# Fitting a minibinder to a bacterial peptidase domain

The surface covered by this binder centres on a set of largely hydrophobic strands, bordered by loops and by a helix near the end of the chain. It belongs to a peptidase S24/S26A/S26B/S26C domain-containing protein from a Gammaproteobacteria bacterium. All structures and binding outcomes described here are computed predictions, and none comes from an experiment.

Target sequence: MQKDFDKGGCEARAPYVLMVQGDIMEPEFQDGAVIIVDPALPHTHGAYVVADYEGETYFRLFELRDNQMWLVATNKKHVDIEIISQLEVRGVVTQQARSRKLGIKKARHYIKGYEESIAEKEN

Starting minibinder, 89 residues: MKYKPIKLFGITVDEFIEYAKKYGYEVTEEKEGNVRILTVKNKDDEFNVEFYFNDDGTQKSAYIEGFDFSEDNDDFFIEIVKHSKLLVQ

Predicted starting complex, target first:
């Protein structure tokens, strides 16, 4: 096992949970929101992603603008990041958990057909 | 998400059991090779957590199966996430 494999191998492909810190992705994602990230999904325009860029990890909206990649902050008090070097996408956000504390009455789903694709694997 | 396991980071099996009991879950355990399989339940919910160990006894990985993250389990779930220090900006 190489020392640089701190995220593991095939087992690292399972979804995992993160908590949002700060206001950068408001209004949809508030401070303290819980998101579920799936590293097996391809990132496409309009997906929310967790990604490494130039030594930092970001939770942002992924956009293609004239074939240029951007990490977009949905709270417009914050700047967008143009991707001009290597982008490492850790995974795509599939869900925000419901939260009585944040006033989120039911889970929010961000990937159309995701639950159906998971259910089909059982057959 | 009942069909796809969710990976846990940054929590030992003993820490997980402590939090589950604190939040009213009963935990039963079976061991199969290098895997400790927990059945975690209360009157409303039941789910499994599998803790995988290396041959030297160090903990390798953990997965929740059958836990519905769409439910409002804020206190228990938040405690697990905070303990694991899984924060993103």
């Amino acid at each position: 096992m190489q020392k640089d494999f701190d995220k593991g191998g095939c087992e690292a492909r399972a979804p995992y949970v993160l908590m949002v810190q700060g206001d950068i992705m408001e209004p949809e994602f508030q401070d303290g929101a819980v998101i579920i990230v799936d590293p097996a999904l391809p990132h496409t325009h309009g997906a929310y992603v967790v990604a490494d860029y130039e030594g930092e990890t970001y939770f942002r909206l992924f956009e293609l603008r004239d074939n240029q990649m951007w990490l977009v902050a949905t709270n417009k008090k914050h700047v967008d990041i143009e991707i001009i070097s290597q982008l490492e996408v850790r995974g795509v956000v599939t869900q925000q958990a419901r939260s009585r504390k944040l006033g989120i009455k039911k889970a929010r789903h961000y990937i159309k057909g995701y639950e159906e694709s998971i259910a089909e694997k059982e057959n | 998400m009942k069909y796809k396991p969710i990976k846990l980071f940054g929590i030992t099996v003993d820490e997980f059991i402590e939090y589950a009991k604190k939040y009213g879950y009963e935990v039963t355990e079976e061991k199969e090779g290098n895997v400790r399989i927990l059945t975690v339940k209360n009157k409303d919910d039941e789910f499994n957590v599998e803790f995988y160990f290396n041959d030297d006894g160090t903990q390798k990985s953990a997965y929740i199966e059958g836990f519905d993250f769409s439910e409002d389990n804020d206190d228990f779930f938040i405690e697990i996430v905070k303990h694991s220090k899984l924060l993103v900006q």

In the starting model, the binder's N-terminal loop lies against target Pro15, Tyr16 and Ile118. Its second helix covers target Val17, Met19 and Val34, and its tail makes backbone hydrogen bonds with target Met19, Gln21, Phe59 and Arg60. Each mutant is made from, and compared with, the current lead: the best design so far, initially the starting sequence.

## 1. p.Leu87Ser

The replacement p.Leu87Ser, in the binder's tail, is predicted to be tolerated. Leucine rests against target Met19 and Gln21, whereas the small, polar serine only grazes target Thr57. Binder Val88 loses its backbone hydrogen bonds to target Met19 and Gln21, but binder Lys7, Phe9 and Val81 gain packing. These shifts may offset one another, and the current lead stays.

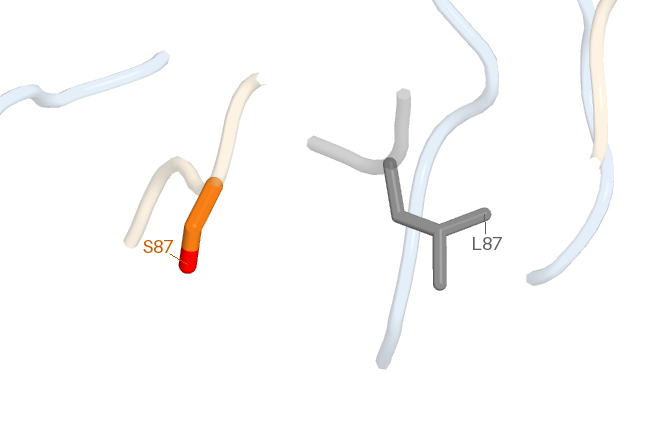
Close-up of p.Leu87Ser, with the old binder laid onto the new pose, the old side chain gray and the new one orange; target residues, blue in other close-ups, are too distant to be drawn. Here and below, any dashes link polar atoms that lie close in one sampled model; some don't hold up in repeat predictions, and the text doesn't count them.

## 2. p.Gln89Asp

Predicted binding is essentially unchanged by p.Gln89Asp, at the binder's last residue. Glutamine lies against target Gln21 and hydrogen-bonds to it, while its backbone bonds to target Phe59 and Arg60. The shorter, charged aspartate makes only glancing contacts, as packing grows elsewhere. The terminal hydrogen bonds therefore seem dispensable, though the replacement is not kept.

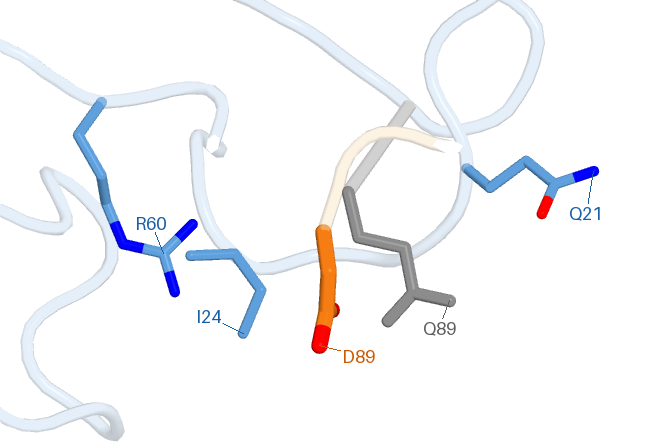
The p.Gln89Asp site with target Gln21, Ile24 and Arg60.

## 3. p.Asp74Met

In the binder's second helix, p.Asp74Met is predicted to weaken binding. Aspartate only brushes target Arg100, and the mutant cannot be placed reliably on the target, so its contacts are unknown. One possibility is that neutral methionine gives up a useful attraction to the arginine, since opposite charges can interact without close packing. Asp74 remains.

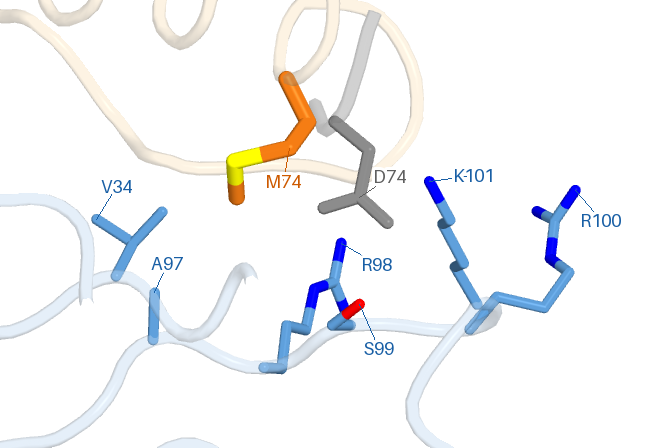
The p.Asp74Met site with target Val34 and the stretch from Ala97 to Lys101.

## 4. p.Asp72Asn

The p.Asp72Asn mutant is predicted to bind about as well as the current lead. Neither the acid nor its neutral amide makes a lasting target contact from this binder loop. Some contacts disappear elsewhere, including that of binder Phe77 with target Val17, without evident cost. The charge appears to matter little here, and the change is not carried forward.

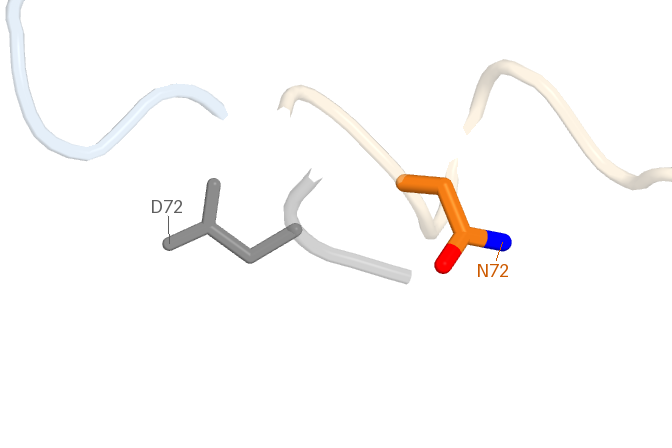
The p.Asp72Asn site, with the old binder superimposed on the new pose and no target residue near enough to draw.

## 5. p.Gln89Val

Back at the binder's C terminus, p.Gln89Val is predicted to be damaging. Glutamine engages target Gln21, Phe59 and Arg60, but the valine mutant yields no dependable model of the complex for comparison. Lost hydrogen bonds are an insufficient explanation, because aspartate loses them too and is tolerated. The current lead keeps Gln89.

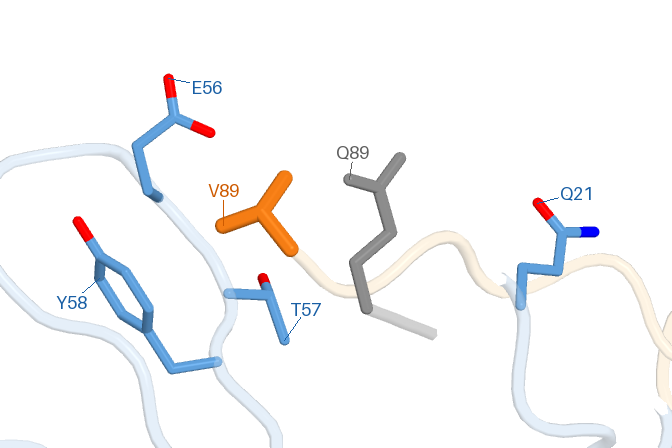
The p.Gln89Val site with target Gln21, Glu56, Thr57 and Tyr58.

## 6. p.Ile6Pro

With p.Ile6Pro in its N-terminal loop, the design is predicted to bind far worse. Isoleucine nestles against target Pro15 and Tyr16; with proline, the binder's placement becomes uncertain. Proline restricts backbone geometry and lacks an amide hydrogen, so it may distort the segment where neighbouring binder Lys7 bonds to the target backbone, besides sacrificing isoleucine's packing. Ile6 is retained.

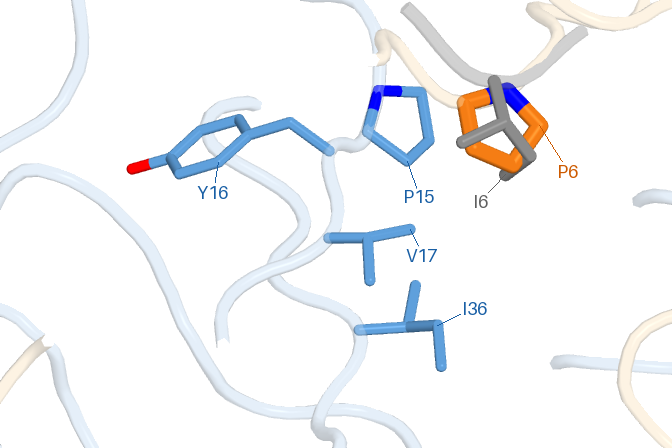
The p.Ile6Pro site with target Pro15, Tyr16, Val17 and Ile36.

## 7. p.Gln89Ile

The tail replacement p.Gln89Ile is predicted to be neutral. Glutamine's hydrogen bonds give way to faint contact with target Gln21 and Ile24, while packing elsewhere is both gained and lost. Isoleucine is hydrophobic and beta-branched like valine, so neither property alone explains valine's poorer result. The contacts leave that difference unresolved, and the current lead stands.

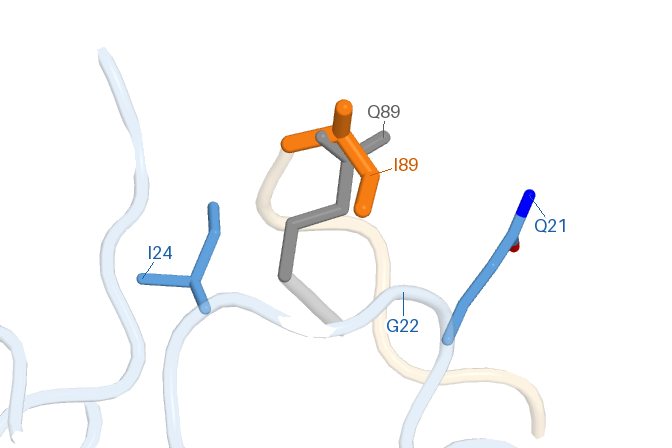
The p.Gln89Ile site with target Gln21, Gly22 and Ile24.

## 8. p.Tyr3Leu

Near the binder's N terminus, p.Tyr3Leu is predicted to be tolerated. Tyrosine meets target Ile118 and Glu122. Leucine keeps only the Ile118 contact, while binder Met1 picks up target Lys121. An aliphatic side chain seems an adequate substitute for the ring against this helix, but it offers no advantage and is not adopted.

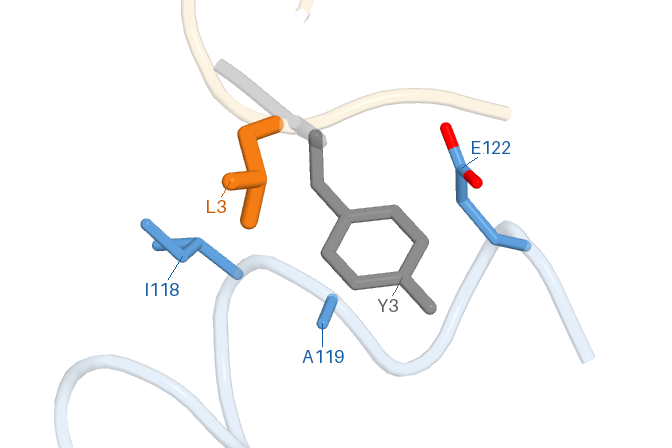
The p.Tyr3Leu site with target Ile118, Ala119 and Glu122.

## 9. p.Lys60His

No appreciable change in binding is predicted for p.Lys60His, in the binder's fourth strand. Lysine has no consistent partner on the target, whereas histidine reaches target Gly8. Meanwhile, binder Phe77 loses contact with target Val17. Glycine offers little surface to bury, so the new contact may be worth little. Lys60 stays.

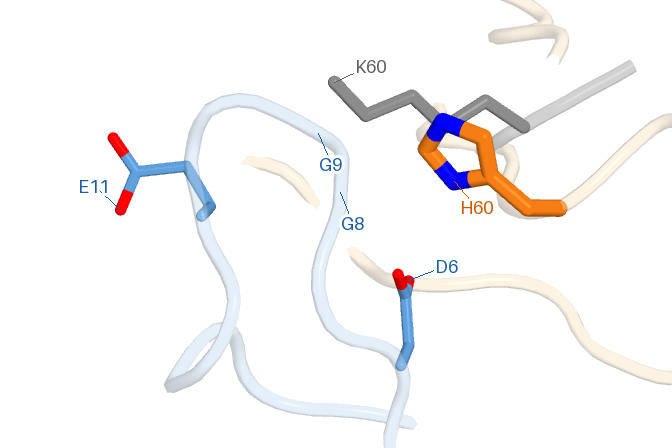
The p.Lys60His site with target Asp6, Gly8, Gly9 and Glu11.

## 10. p.Lys7Gln

The p.Lys7Gln mutant is predicted to bind much like the current lead. In this binder loop, lysine and glutamine make the same backbone-to-backbone hydrogen bond with target Pro15. That bond uses no side-chain atoms, which probably explains why another flexible, polar residue serves equally well. The current lead is unchanged.

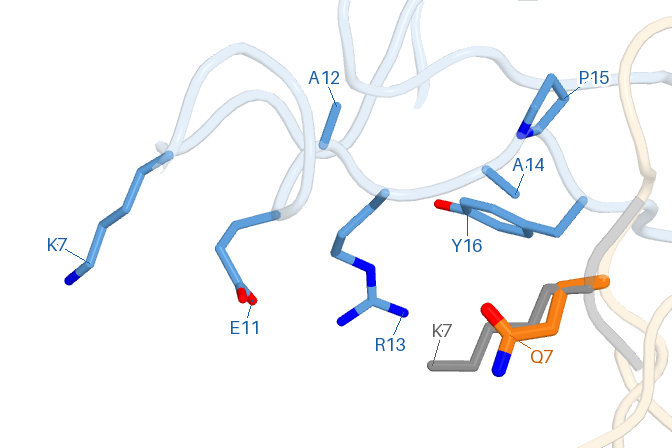
The p.Lys7Gln site with the target's own Lys7 and its stretch from Glu11 to Tyr16.

## 11. p.Lys43Glu

Reversing a charge with p.Lys43Glu is predicted to be tolerated. This binder loop position has no persistent target contact with either residue, so its charge presumably faces solvent. Binder Phe77 again loses its contact with target Val17, with no clear effect. The replacement is left behind.

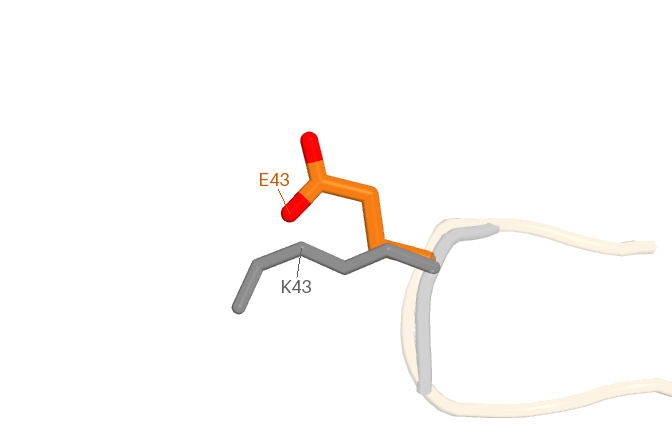
The p.Lys43Glu site, with no target residue close enough to appear.

## 12. p.Leu86Ala

Shortening a tail side chain through p.Leu86Ala is predicted to strengthen binding. Leucine leans on target Leu18 and makes a backbone hydrogen bond with target Met19. Alanine keeps the bond and loses the packing, so the contacts alone do not explain the gain. Perhaps the smaller residue lets the tail lie more comfortably along the target strand. This mutant becomes the current lead, and Ala86 is carried forward.

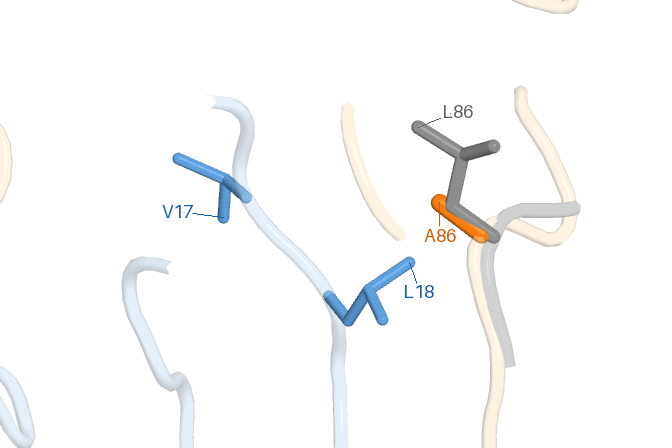
The p.Leu86Ala site with target Val17 and Leu18.

## 13. p.Lys7Trp

In the N-terminal loop, p.Lys7Trp is predicted to be severely damaging. Tryptophan preserves lysine's backbone bond to target Pro15, adds hydrogen bonds to the backbone of target Glu11 and Val17, and spreads over target Lys7, Glu11, Ala14 and Tyr16. Binder Tyr63 loses its contact with target Ala14.

These mostly added contacts do not account for the outcome. The bulky ring might crowd the target loop into an unfavourable shape, a reminder that more contact need not mean a better fit. The current lead keeps Lys7.

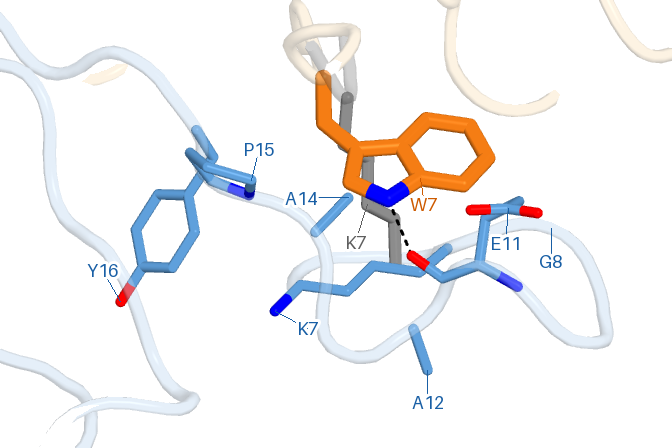
The p.Lys7Trp site with target residues including Lys7, Glu11, Ala14, Pro15 and Tyr16.

## 14. p.Tyr63Phe

Removing a hydroxyl from the fourth strand with p.Tyr63Phe leaves predicted binding about the same. In the current lead, tyrosine sits against target Ala14, which phenylalanine merely skims. Elsewhere, binder Asp74 gains contact with target Ser99. The hydroxyl appears unnecessary, but its removal brings no benefit and Tyr63 remains.

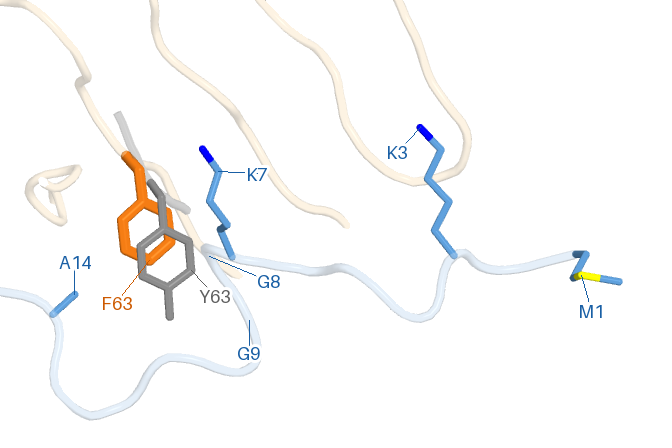
The p.Tyr63Phe site with target residues including Lys7, Gly8, Gly9 and Ala14.

## 15. p.Phe69Leu

The replacement p.Phe69Leu, in the loop before the binder's second helix, is predicted to be highly advantageous. Phenylalanine contacts target Val17 and Ile36. Leucine keeps Ile36, reaches target Gln95 and Ala97, and forms a backbone hydrogen bond with target Arg98.

The effects spread: the backbone of binder Ser70 also bonds to target Arg98, binder Lys7 pairs with the backbone of target Val17, and binder Ile6 meets target Ile36. A plausible reading is that leucine remains hydrophobic enough for this patch, while its smaller size lets the surrounding backbones approach. This mutant becomes the current lead, carrying both Leu69 and Ala86.

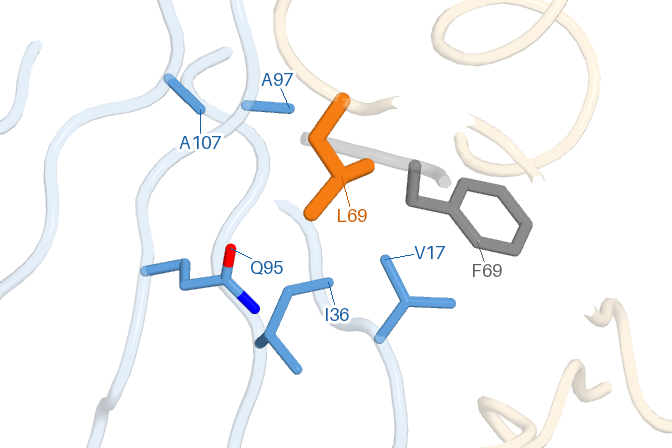
The p.Phe69Leu site with target Val17, Ile36, Gln95, Ala97 and Ala107.

## 16. p.Asp74Thr

In the second helix, p.Asp74Thr is predicted to weaken binding greatly. In the current lead, aspartate fits against target Arg98, Ser99 and Arg100, forming a salt bridge with Arg100 and a hydrogen bond to its backbone. Threonine engages only target Arg98, through packing and a hydrogen bond to its backbone. The backbone bonds from binder Leu69 and Ser70 to target Arg98, and from binder Lys7 to target Val17, also vanish.

Methionine and threonine both remove the negative charge and both fare worse, which suggests that the carboxylate helps secure this basic region. Asp74 is kept.

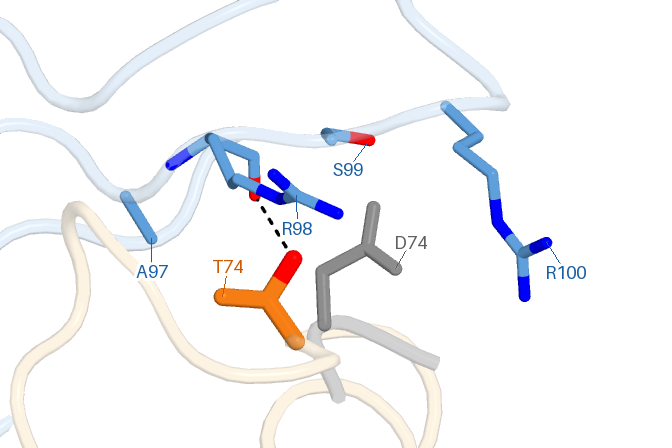
The p.Asp74Thr site with target Ala97, Arg98, Ser99 and Arg100.

## The resulting design

The best design is p.Phe69Leu + p.Leu86Ala. It is predicted to bind far better than the starting minibinder, and its interface is modelled with confidence.

Final sequence: MKYKPIKLFGITVDEFIEYAKKYGYEVTEEKEGNVRILTVKNKDDEFNVEFYFNDDGTQKSAYIEGFDLSEDNDDFFIEIVKHSKALVQ

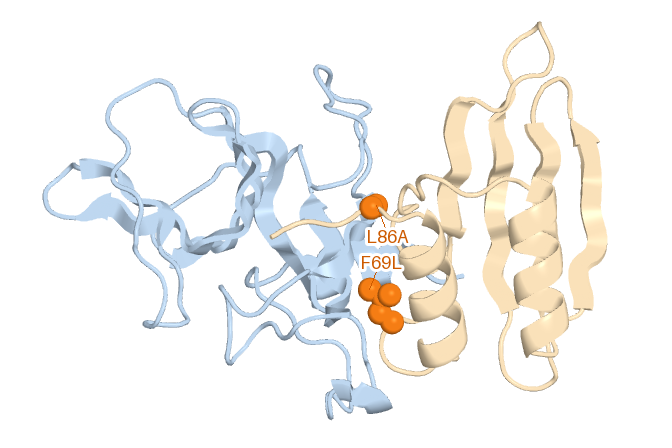
The whole final complex, with the target pale blue, the binder pale orange and the side chains introduced by p.Phe69Leu + p.Leu86Ala as orange spheres.

## What this target wants from a binder

The predictions favor a hydrophobic centre flanked by backbone hydrogen bonds. Binder Ile6, Leu69, Phe77 and Val81 together cover target Tyr16, Val17, Met19, Val34, Ile36 and Ala97. Around them, the backbone of binder Lys7 pairs with target Pro15 and Val17, binder residues 69 to 72 hold target Arg98, and the tail pairs with target Met19, Gln21 and Phe59. Salt bridges join binder Asp74 and Asp75 to target Arg100, and binder Lys4 to target Asp38. Several of these binder positions, including 77 and 81, are never varied, so their roles rest on modelled contacts alone.

Among the side chains compared, the predictions favor a medium-sized aliphatic residue at binder position 69, a small one at 86, aspartate at 74, isoleucine at 6 and a flexible, polar residue at 7. They argue against proline at 6, tryptophan at 7, uncharged methionine or threonine at 74 and, for unclear reasons, valine at 89. The replacements at 3, 43, 60, 63, 72 and 87 make little difference. Both predicted gains come from making a hydrophobic side chain smaller, which suggests that this surface suits a binder that covers its nonpolar patch while leaving room for the backbones to meet.